The starting design was a 93-residue, five-helix minibinder, modeled against a mostly helical, hydrophobic surface of isoform 2 of glycolipid transfer protein 3 from Mesangiospermae.

Target sequence: MRLEKMWESDPLVYSNLVEILRKEAKEGSSRKPKSCSRAALWLTRAMDFTLALLQRLVKDMSQNMEQAIEECYNLTIKPWHGWISSAAFKVALKLVPNNNTFINVLAAKDETHQMVQDDITSLISLLIPLLSQLHSILELYEVSKLKSP

Starting binder: NLLEVFASAFAVFVYDDDDPRIVVVLLAAASGDPAGIAKAIFSVVPKSELEKVYNEIKETVNEEYEENDGDDDDDVEEFFETLEEIYEEFLSQ

In silico complex, binder last:
């Protein structure tokens, strides 16, 4: 995916993102289906979803995974999805087994809860300022409110 | 390092290399259109389940369509046309 290369930790990557968004805004192409601006927006929203889910898991690693995913989706992605997208997502959610918990998956990998919880906490602390910066950039170029059908 | 942080966050949810559960929701959450969500779903189910999932998507959208009192007819029709094309592409693989 073209935006994965843009997320490399490099000051040049940040300047490239701003430059791409500025160019598309100047050209009037920011809202096109295949624009980099739209891709950056939806990737940022996926990271919002991921952060919300990590925050739930660090508090209760034994909660039901399907329910956690649904609640995080409702808070982060659903407001930007139209009803057709939301209907399709309901089917994706059914692929998550209803008795599965995050802790059961970790037990299969033979990792300690404390080590995983510490790693998740570290990730959360890094994600929060990153997402704040990404949202500020997207807001500057007026793409932060795009919805899907 | 942005990429490392993003990769690490995704890696937390990809524990089972043959279980698509988190990958499908991450791909679907990153999609800005319903066709992209359908592609994510088809990419993670075995070929033997494609028809079942295709029909579940159609049924769920039709149920929501009836609840919306038939609004957005053109959007639903366009989606079903695209969905069928995507479904047939995955069947041919």
């Amino acid at each position: 995916m073209r935006l994965e290369k843009m997320w490399e930790s490099d000051p040049l990557v940040y300047s490239n993102l701003v430059e791409i968004l500025r160019k598309e805004a100047k050209e009037g192409s920011s809202r096109k289906p295949k624009s980099c601006s739209r891709a950056a927006l939806w990737l940022t929203r996926a990271m919002d979803f991921t952060l919300a889910l990590l925050q739930r898991l660090v508090k209760d690693m034994s909660q039901n995974m399907e329910q956690a995913i649904e609640e995080c989706y409702n808070l982060t992605i659903k407001p930007w999805h139209g009803w057709i997208s939301s209907a399709a997502f309901k089917v994706a959610l059914k692929l998550v087994p209803n008795n599965n918990t995050f802790i059961n998956v970790l037990a299969a990998k033979d990792e300690t809860h404390q080590m995983v919880q510490d790693d998740i906490t570290s990730l959360i602390s890094l994600l929060i300022p990153l997402l704040s910066q990404l949202h500020s950039i997207l807001e500057l170029y007026e793409v932060s409110k795009l919805k899907s059908p | 390092n942005l990429l490392e942080v993003f990769a690490s966050a995704f890696a937390v949810f990809v524990y089972d290399d043959d279980d698509p559960r988190i990958v499908v929701v991450l791909l679907a959450a990153a999609s800005g259109d319903p066709a992209g969500i359908a592609k994510a779903i088809f990419s993670v189910v075995p070929k033997s389940e494609l028809e079942k999932v295709y029909n579940e998507i159609k049924e769920t959208v039709n149920e929501e369509y009836e609840e919306n009192d038939g609004d957005d007819d053109d959007d639903v029709e366009e989606f079903f046309e695209t969905l069928e094309e995507i479904y047939e592409e995955f069947l041919s693989q």

The binder's first helix laid F6, V12 and F13 against a nonpolar stretch that included target M47, L54 and F102. Its second helix covered target F49 and F89, while the remaining three gathered around the target helix running from W83 to L95. All structures and binding outcomes here were computed, not measured. Each round made substitutions in the baseline, the best design up to that point.

With L2F in place, predicted binding in round 1 was about the same as for the starting design. The leucine had touched target W7, Y14 and L130; the phenylalanine kept L130 and swapped the others for V13 and L134. This apparently even trade was not kept.

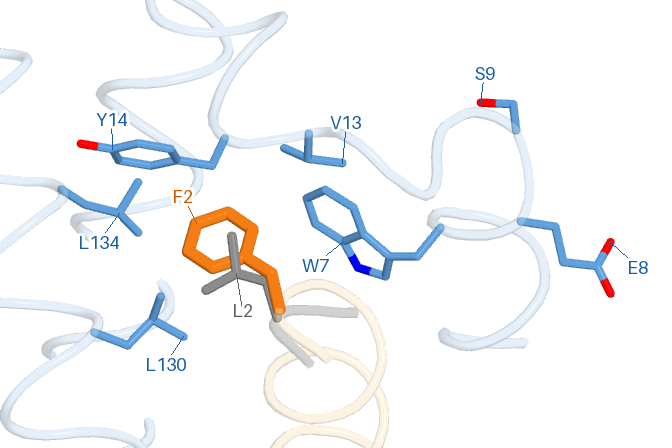
L2F near target W7, Y14, L130 and L134, with the old side chain gray, the new one orange and target residues blue. Dashes in these pictures mark polar contacts in a single prediction; some don't hold up in repeat predictions, and the text doesn't count them.

In round 2, modeling suggested that, upon S31A, the binder gained affinity. The serine's backbone had hydrogen-bonded to target H81, whereas the alanine made no steady contact. Nearby, binder A29 picked up target A46, and binder P34 picked up target S85. Alanine favors helices and may have settled this end of helix 2, so the benefit was probably indirect. S31A entered the baseline.

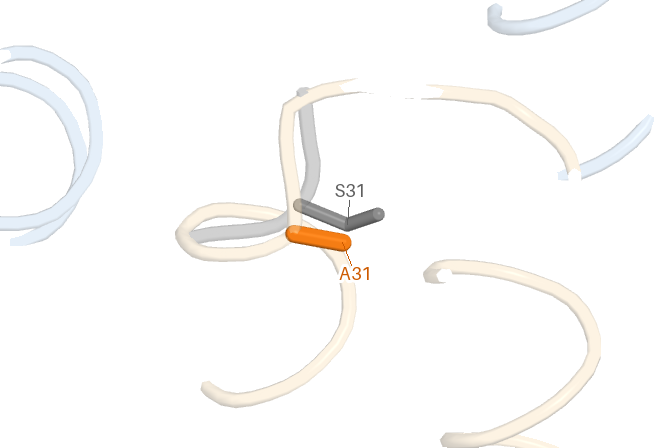
S31A, with no target residue close enough to be drawn.

Round 3 repeated L2F on the new baseline, and expected binding was unchanged. This time the ring kept target W7 and exchanged L130 for L17 and L134. Its varying partners suggested that it had no defined pocket, and leucine stayed.

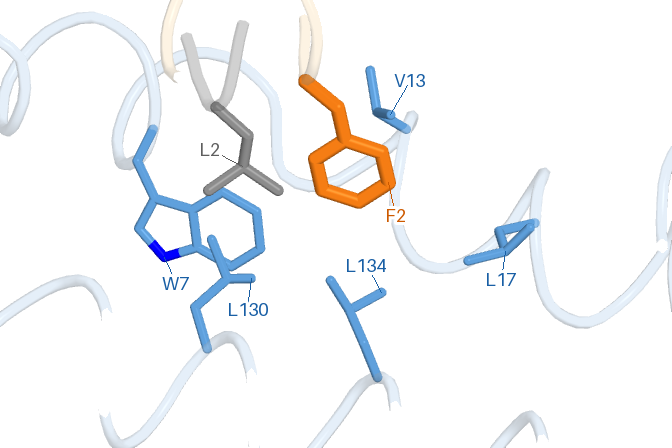
L2F near target W7, L17, L130 and L134, with the old binder laid onto the new pose.

With A30F and G32S in round 4, predicted binding was weaker than for the baseline. Both binder positions had only grazed the target. F30 now lay against target A46 and F49, and S32 met W42 and made a backbone hydrogen bond to S148. However, binder A29 lost target A46 and I77, as though the added bulk had pushed it away. Both substitutions were dropped.

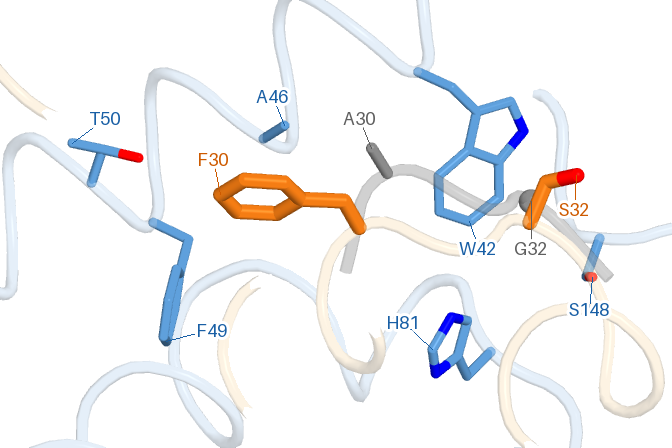
A30F and G32S among target W42, A46, F49 and S148.

Round 5 combined I37Q and I41F, and modeling suggested a large loss of affinity. Q37 kept the isoleucine's contacts with target S85 and A88 and added hydrogen bonding to S85, while F41 added A88 to V91 and A92. Yet binder A28 and A29 lost their earlier partners. Burying an amide or crowding in a ring could each have been costly, and the pair was discarded.

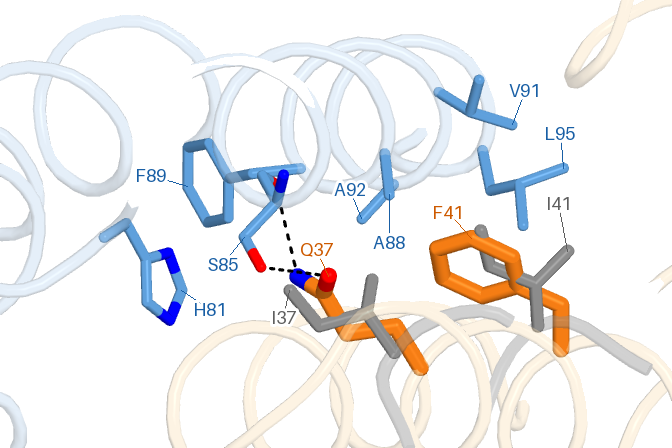
I37Q and I41F against target S85, A88, V91 and A92.

After L26F and F79Y in round 6, computed binding improved. L26 had only brushed target A46 and T50, but F26 rested on F49, T50 and L53, plausibly filling spare hydrophobic space. Y79 lay on target I84 just as the phenylalanine had, and the backbone of binder G32 gained a hydrogen bond to target S148. The contacts pointed toward F26, though neither substitution was tested alone. Both joined the baseline.

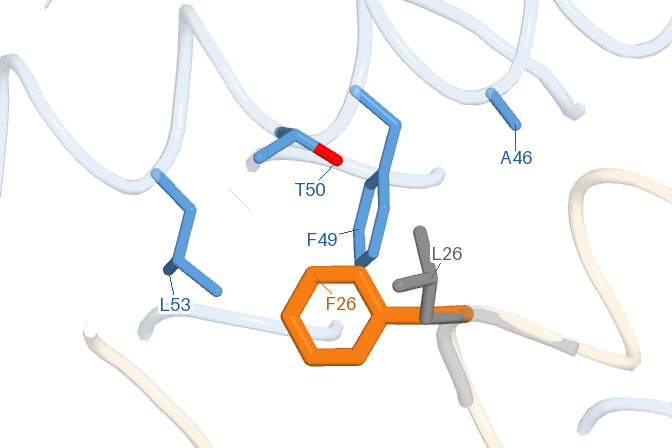
L26F beside target A46, F49, T50 and L53.

With V53A and Y79M in round 7, predicted binding matched the baseline, which stood. Binder position 53 gave up a marginal contact with target L95, and M79 still covered target I84. That contact did not seem to require a ring.

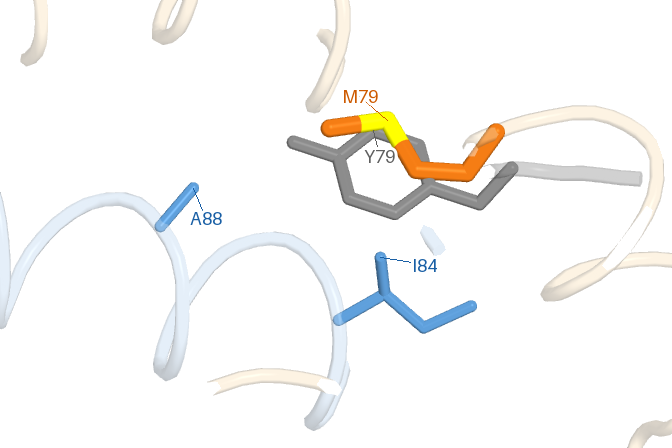
Y79M near target I84 and A88.

In round 8, modeling suggested that, upon F6K and E64Y, the binder retained its affinity. K6 abandoned the phenylalanine's contacts with target L43, M47, L127 and L130. Y64 lost the salt bridge to target K90 but kept W83 and A87 and added S86. The pose shifted, so this was weak evidence that the old contacts were dispensable, and neither substitution was adopted.

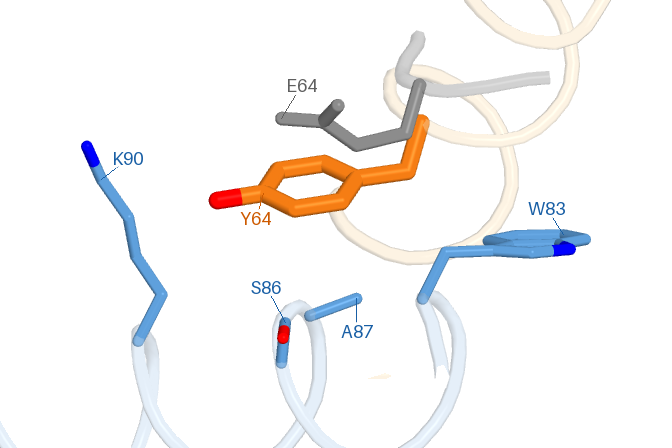
E64Y beside target W83, S86, A87 and K90.

Round 9 tested D33S, and expected binding was unchanged. Aspartate and serine both merely skimmed target S85 and S148, suggesting that the charge on this loop mattered little. The aspartate remained.

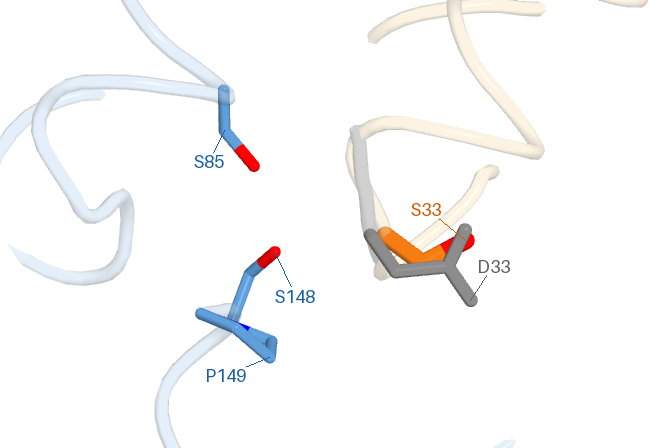
D33S near target S85, S148 and P149.

With Y15L in round 10, predicted binding was level with the baseline. The tyrosine had lain across target V105 and L106 and hydrogen-bonded to K109 and E111; leucine touched only F102 and V105. Hydrogen bonds at an interface edge compete with water, which may explain why losing them cost so little. Y15 stayed.

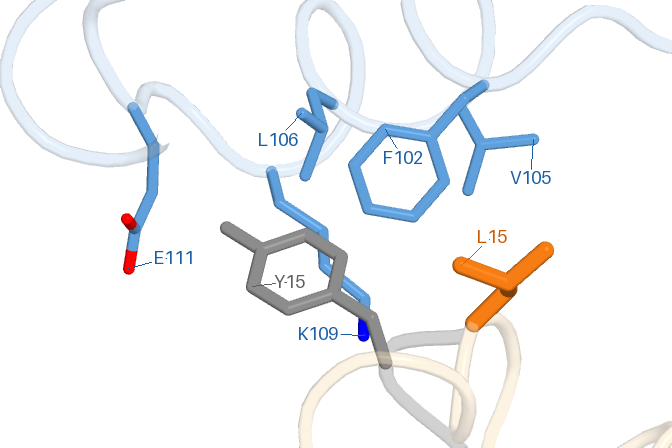
Y15L among target F102, V105, L106, K109 and E111.

For round 11, modeling suggested that F6L with D16S left affinity intact. Of the phenylalanine's partners, L6 kept only target M47, and S16 drew back from target V105. Binder I22 gained target T101 and V105, perhaps in compensation. The baseline was retained.

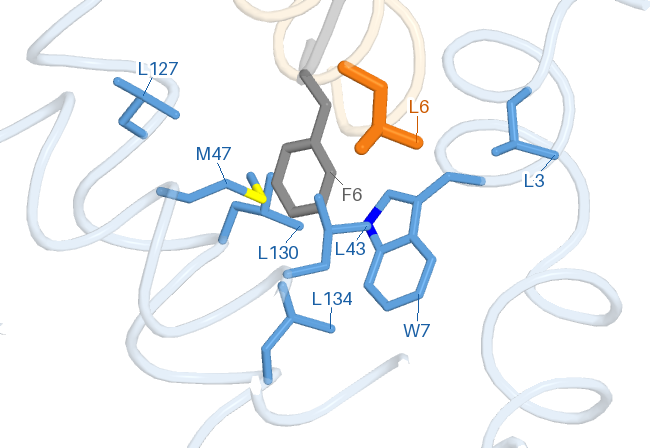
F6L near target L43, M47, L127 and L130.

After L2F and G32T in round 12, computed binding was reduced, and both were rejected. F2 moved from target L130 to V13 and I20. T32 kept the backbone bond to target S148 and pressed on W42, while binder A29 again lost target A46. Since L2F had been neutral on earlier baselines, the likelier cause was replacing glycine, whose small size and flexibility may suit this turn.

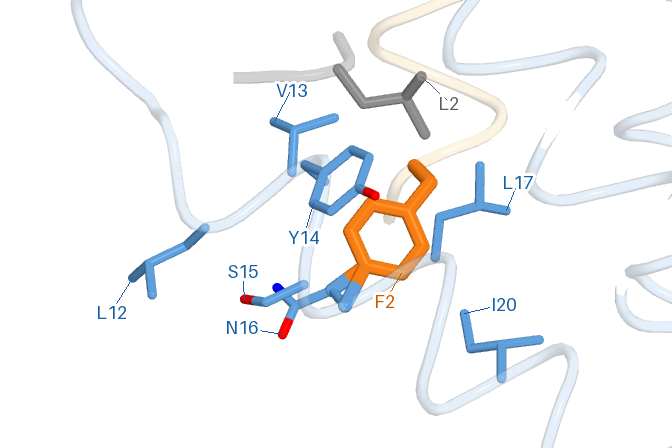
L2F near target V13, L17 and I20, with the old binder laid onto the new pose.

With A9D and A29I in round 13, predicted binding was about the same. I29 added target F89 to A46, F49 and I77. D9 left the largely nonpolar patch around target M47 and L54 that the alanine had skirted. The pose shifted and helix 1 found new partners, possibly to keep the charge unburied. Neither substitution was carried forward.

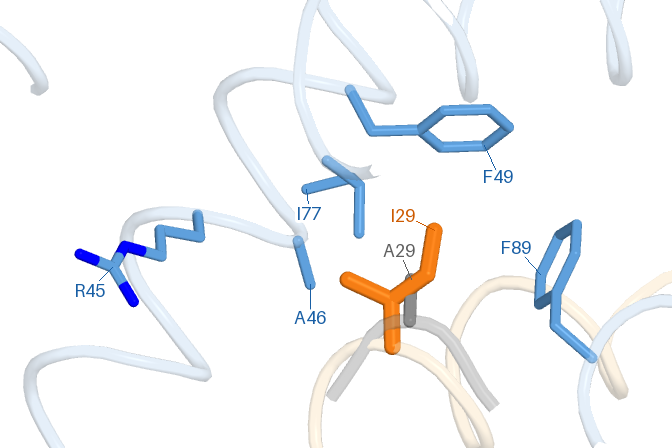
A29I against target A46, F49, I77 and F89.

In round 14, modeling suggested that, upon D33S and I37L, the binder lost affinity. S33 touched target P149 and L37 added target F89 to S85 and A88, but binder P34 lost target S85. D33S alone had been neutral on this baseline, which implicated I37L and suggested that shape mattered here as well as hydrophobicity. The pair was dropped.

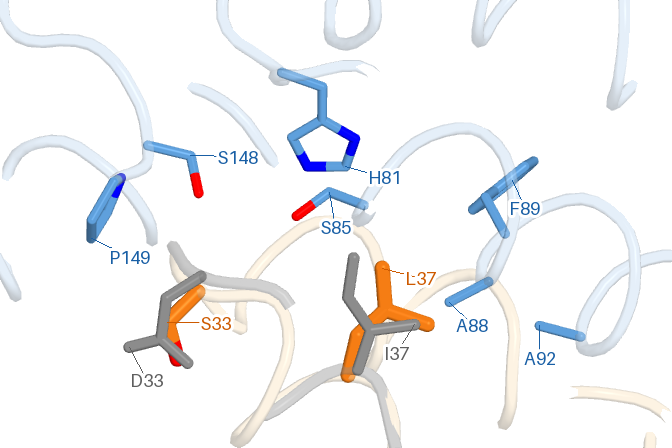
I37L and D33S near target S85, A88, F89 and P149.

Round 15 paired E64W with Y79L, and expected binding was unchanged. The tryptophan spread over target W83, S86, A87 and K90 at the price of the salt bridge. L79 nearly let go of target I84, which binder V76 picked up. These exchanges seemed to balance, and the baseline stood.

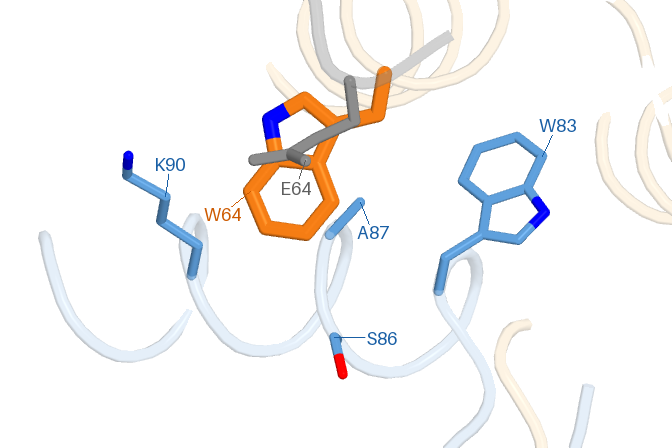
E64W against target W83, S86, A87 and K90.

With F13Y and V76L in round 16, predicted binding again resembled the baseline. Y13 left target L53, L54, L57 and M65 for L3 and L123 as the pose shifted, and L76 loosened from target W83. A hydroxyl may sit poorly in that greasy site, but the contacts did not explain why the prediction held. Neither substitution was kept.

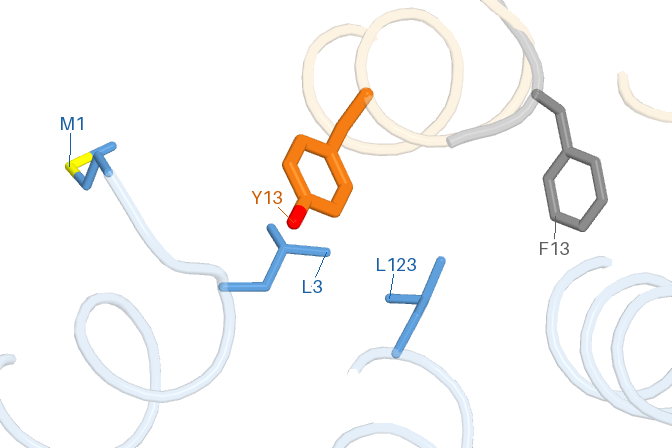
F13Y near target M1, L3 and L123, with the old binder laid onto the new pose.

For round 17, modeling suggested that F26V with E56K lowered affinity. Valine scarcely reached target F49 and T50 and lost L53, while K56 leaned more firmly on target V91. Removing the ring was the more plausible cause, consistent with round 6, although the charge reversal could have contributed. Both were rejected.

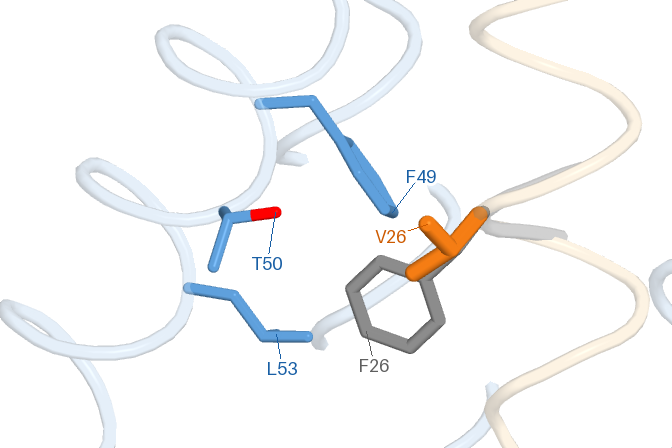
F26V beside target F49, T50 and L53.

After V5D in round 18, computed binding was unchanged. The valine had rested on target L127 and L130, while the aspartate made no steady contact, suggesting that this end of helix 1 contributed little. V5 stayed.

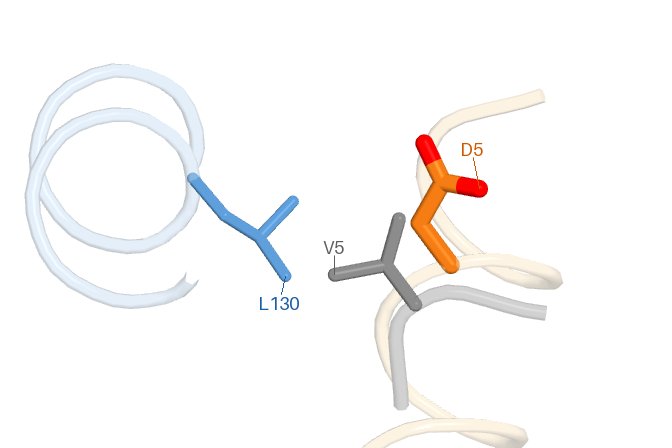
V5D near target L130, with the old binder laid onto the new pose.

The best design was therefore the one from round 6, carrying L26F, S31A and F79Y. It had a confidently modeled interface and was predicted to bind better than the start.

Final binder: NLLEVFASAFAVFVYDDDDPRIVVVFLAAAAGDPAGIAKAIFSVVPKSELEKVYNEIKETVNEEYEENDGDDDDDVEEYFETLEEIYEEFLSQ

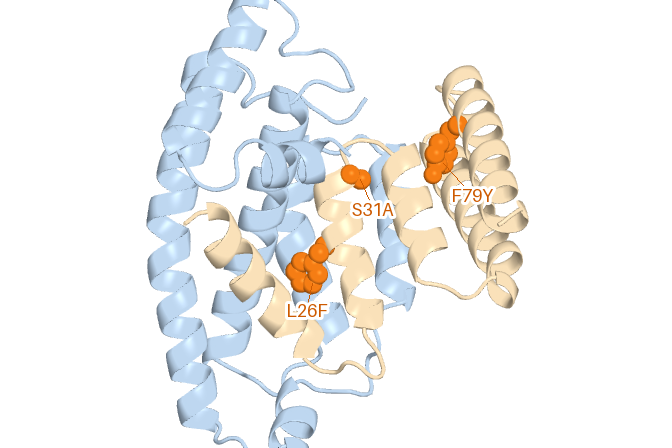
The whole final complex, with the target pale blue, the binder pale orange and side chains that differ from the start as orange spheres.

For this target, the predictions favored a close hydrophobic fit along binder helices 2 and 3. That meant an aromatic ring at position 26 against target F49, T50 and L53, alanine at 31, and isoleucines at 37 and 41 against the S85 to A92 stretch. They argued for keeping A30 and G32 small and against glutamine or leucine at 37, although most of this evidence came from paired substitutions.

Binder V12 and F13 covered the nonpolar patch around target L54, while helices 4 and 5 enclosed target W83 and I84. Positions 2, 5, 6, 15, 33, 64 and 79 appeared more tolerant, though variants with a new charge or hydroxyl at 6, 9 or 13 shifted the pose. Above all, the predictions discouraged adding bulk or hydrogen bonds that came at the expense of neighboring packing, especially that of binder A29 and P34.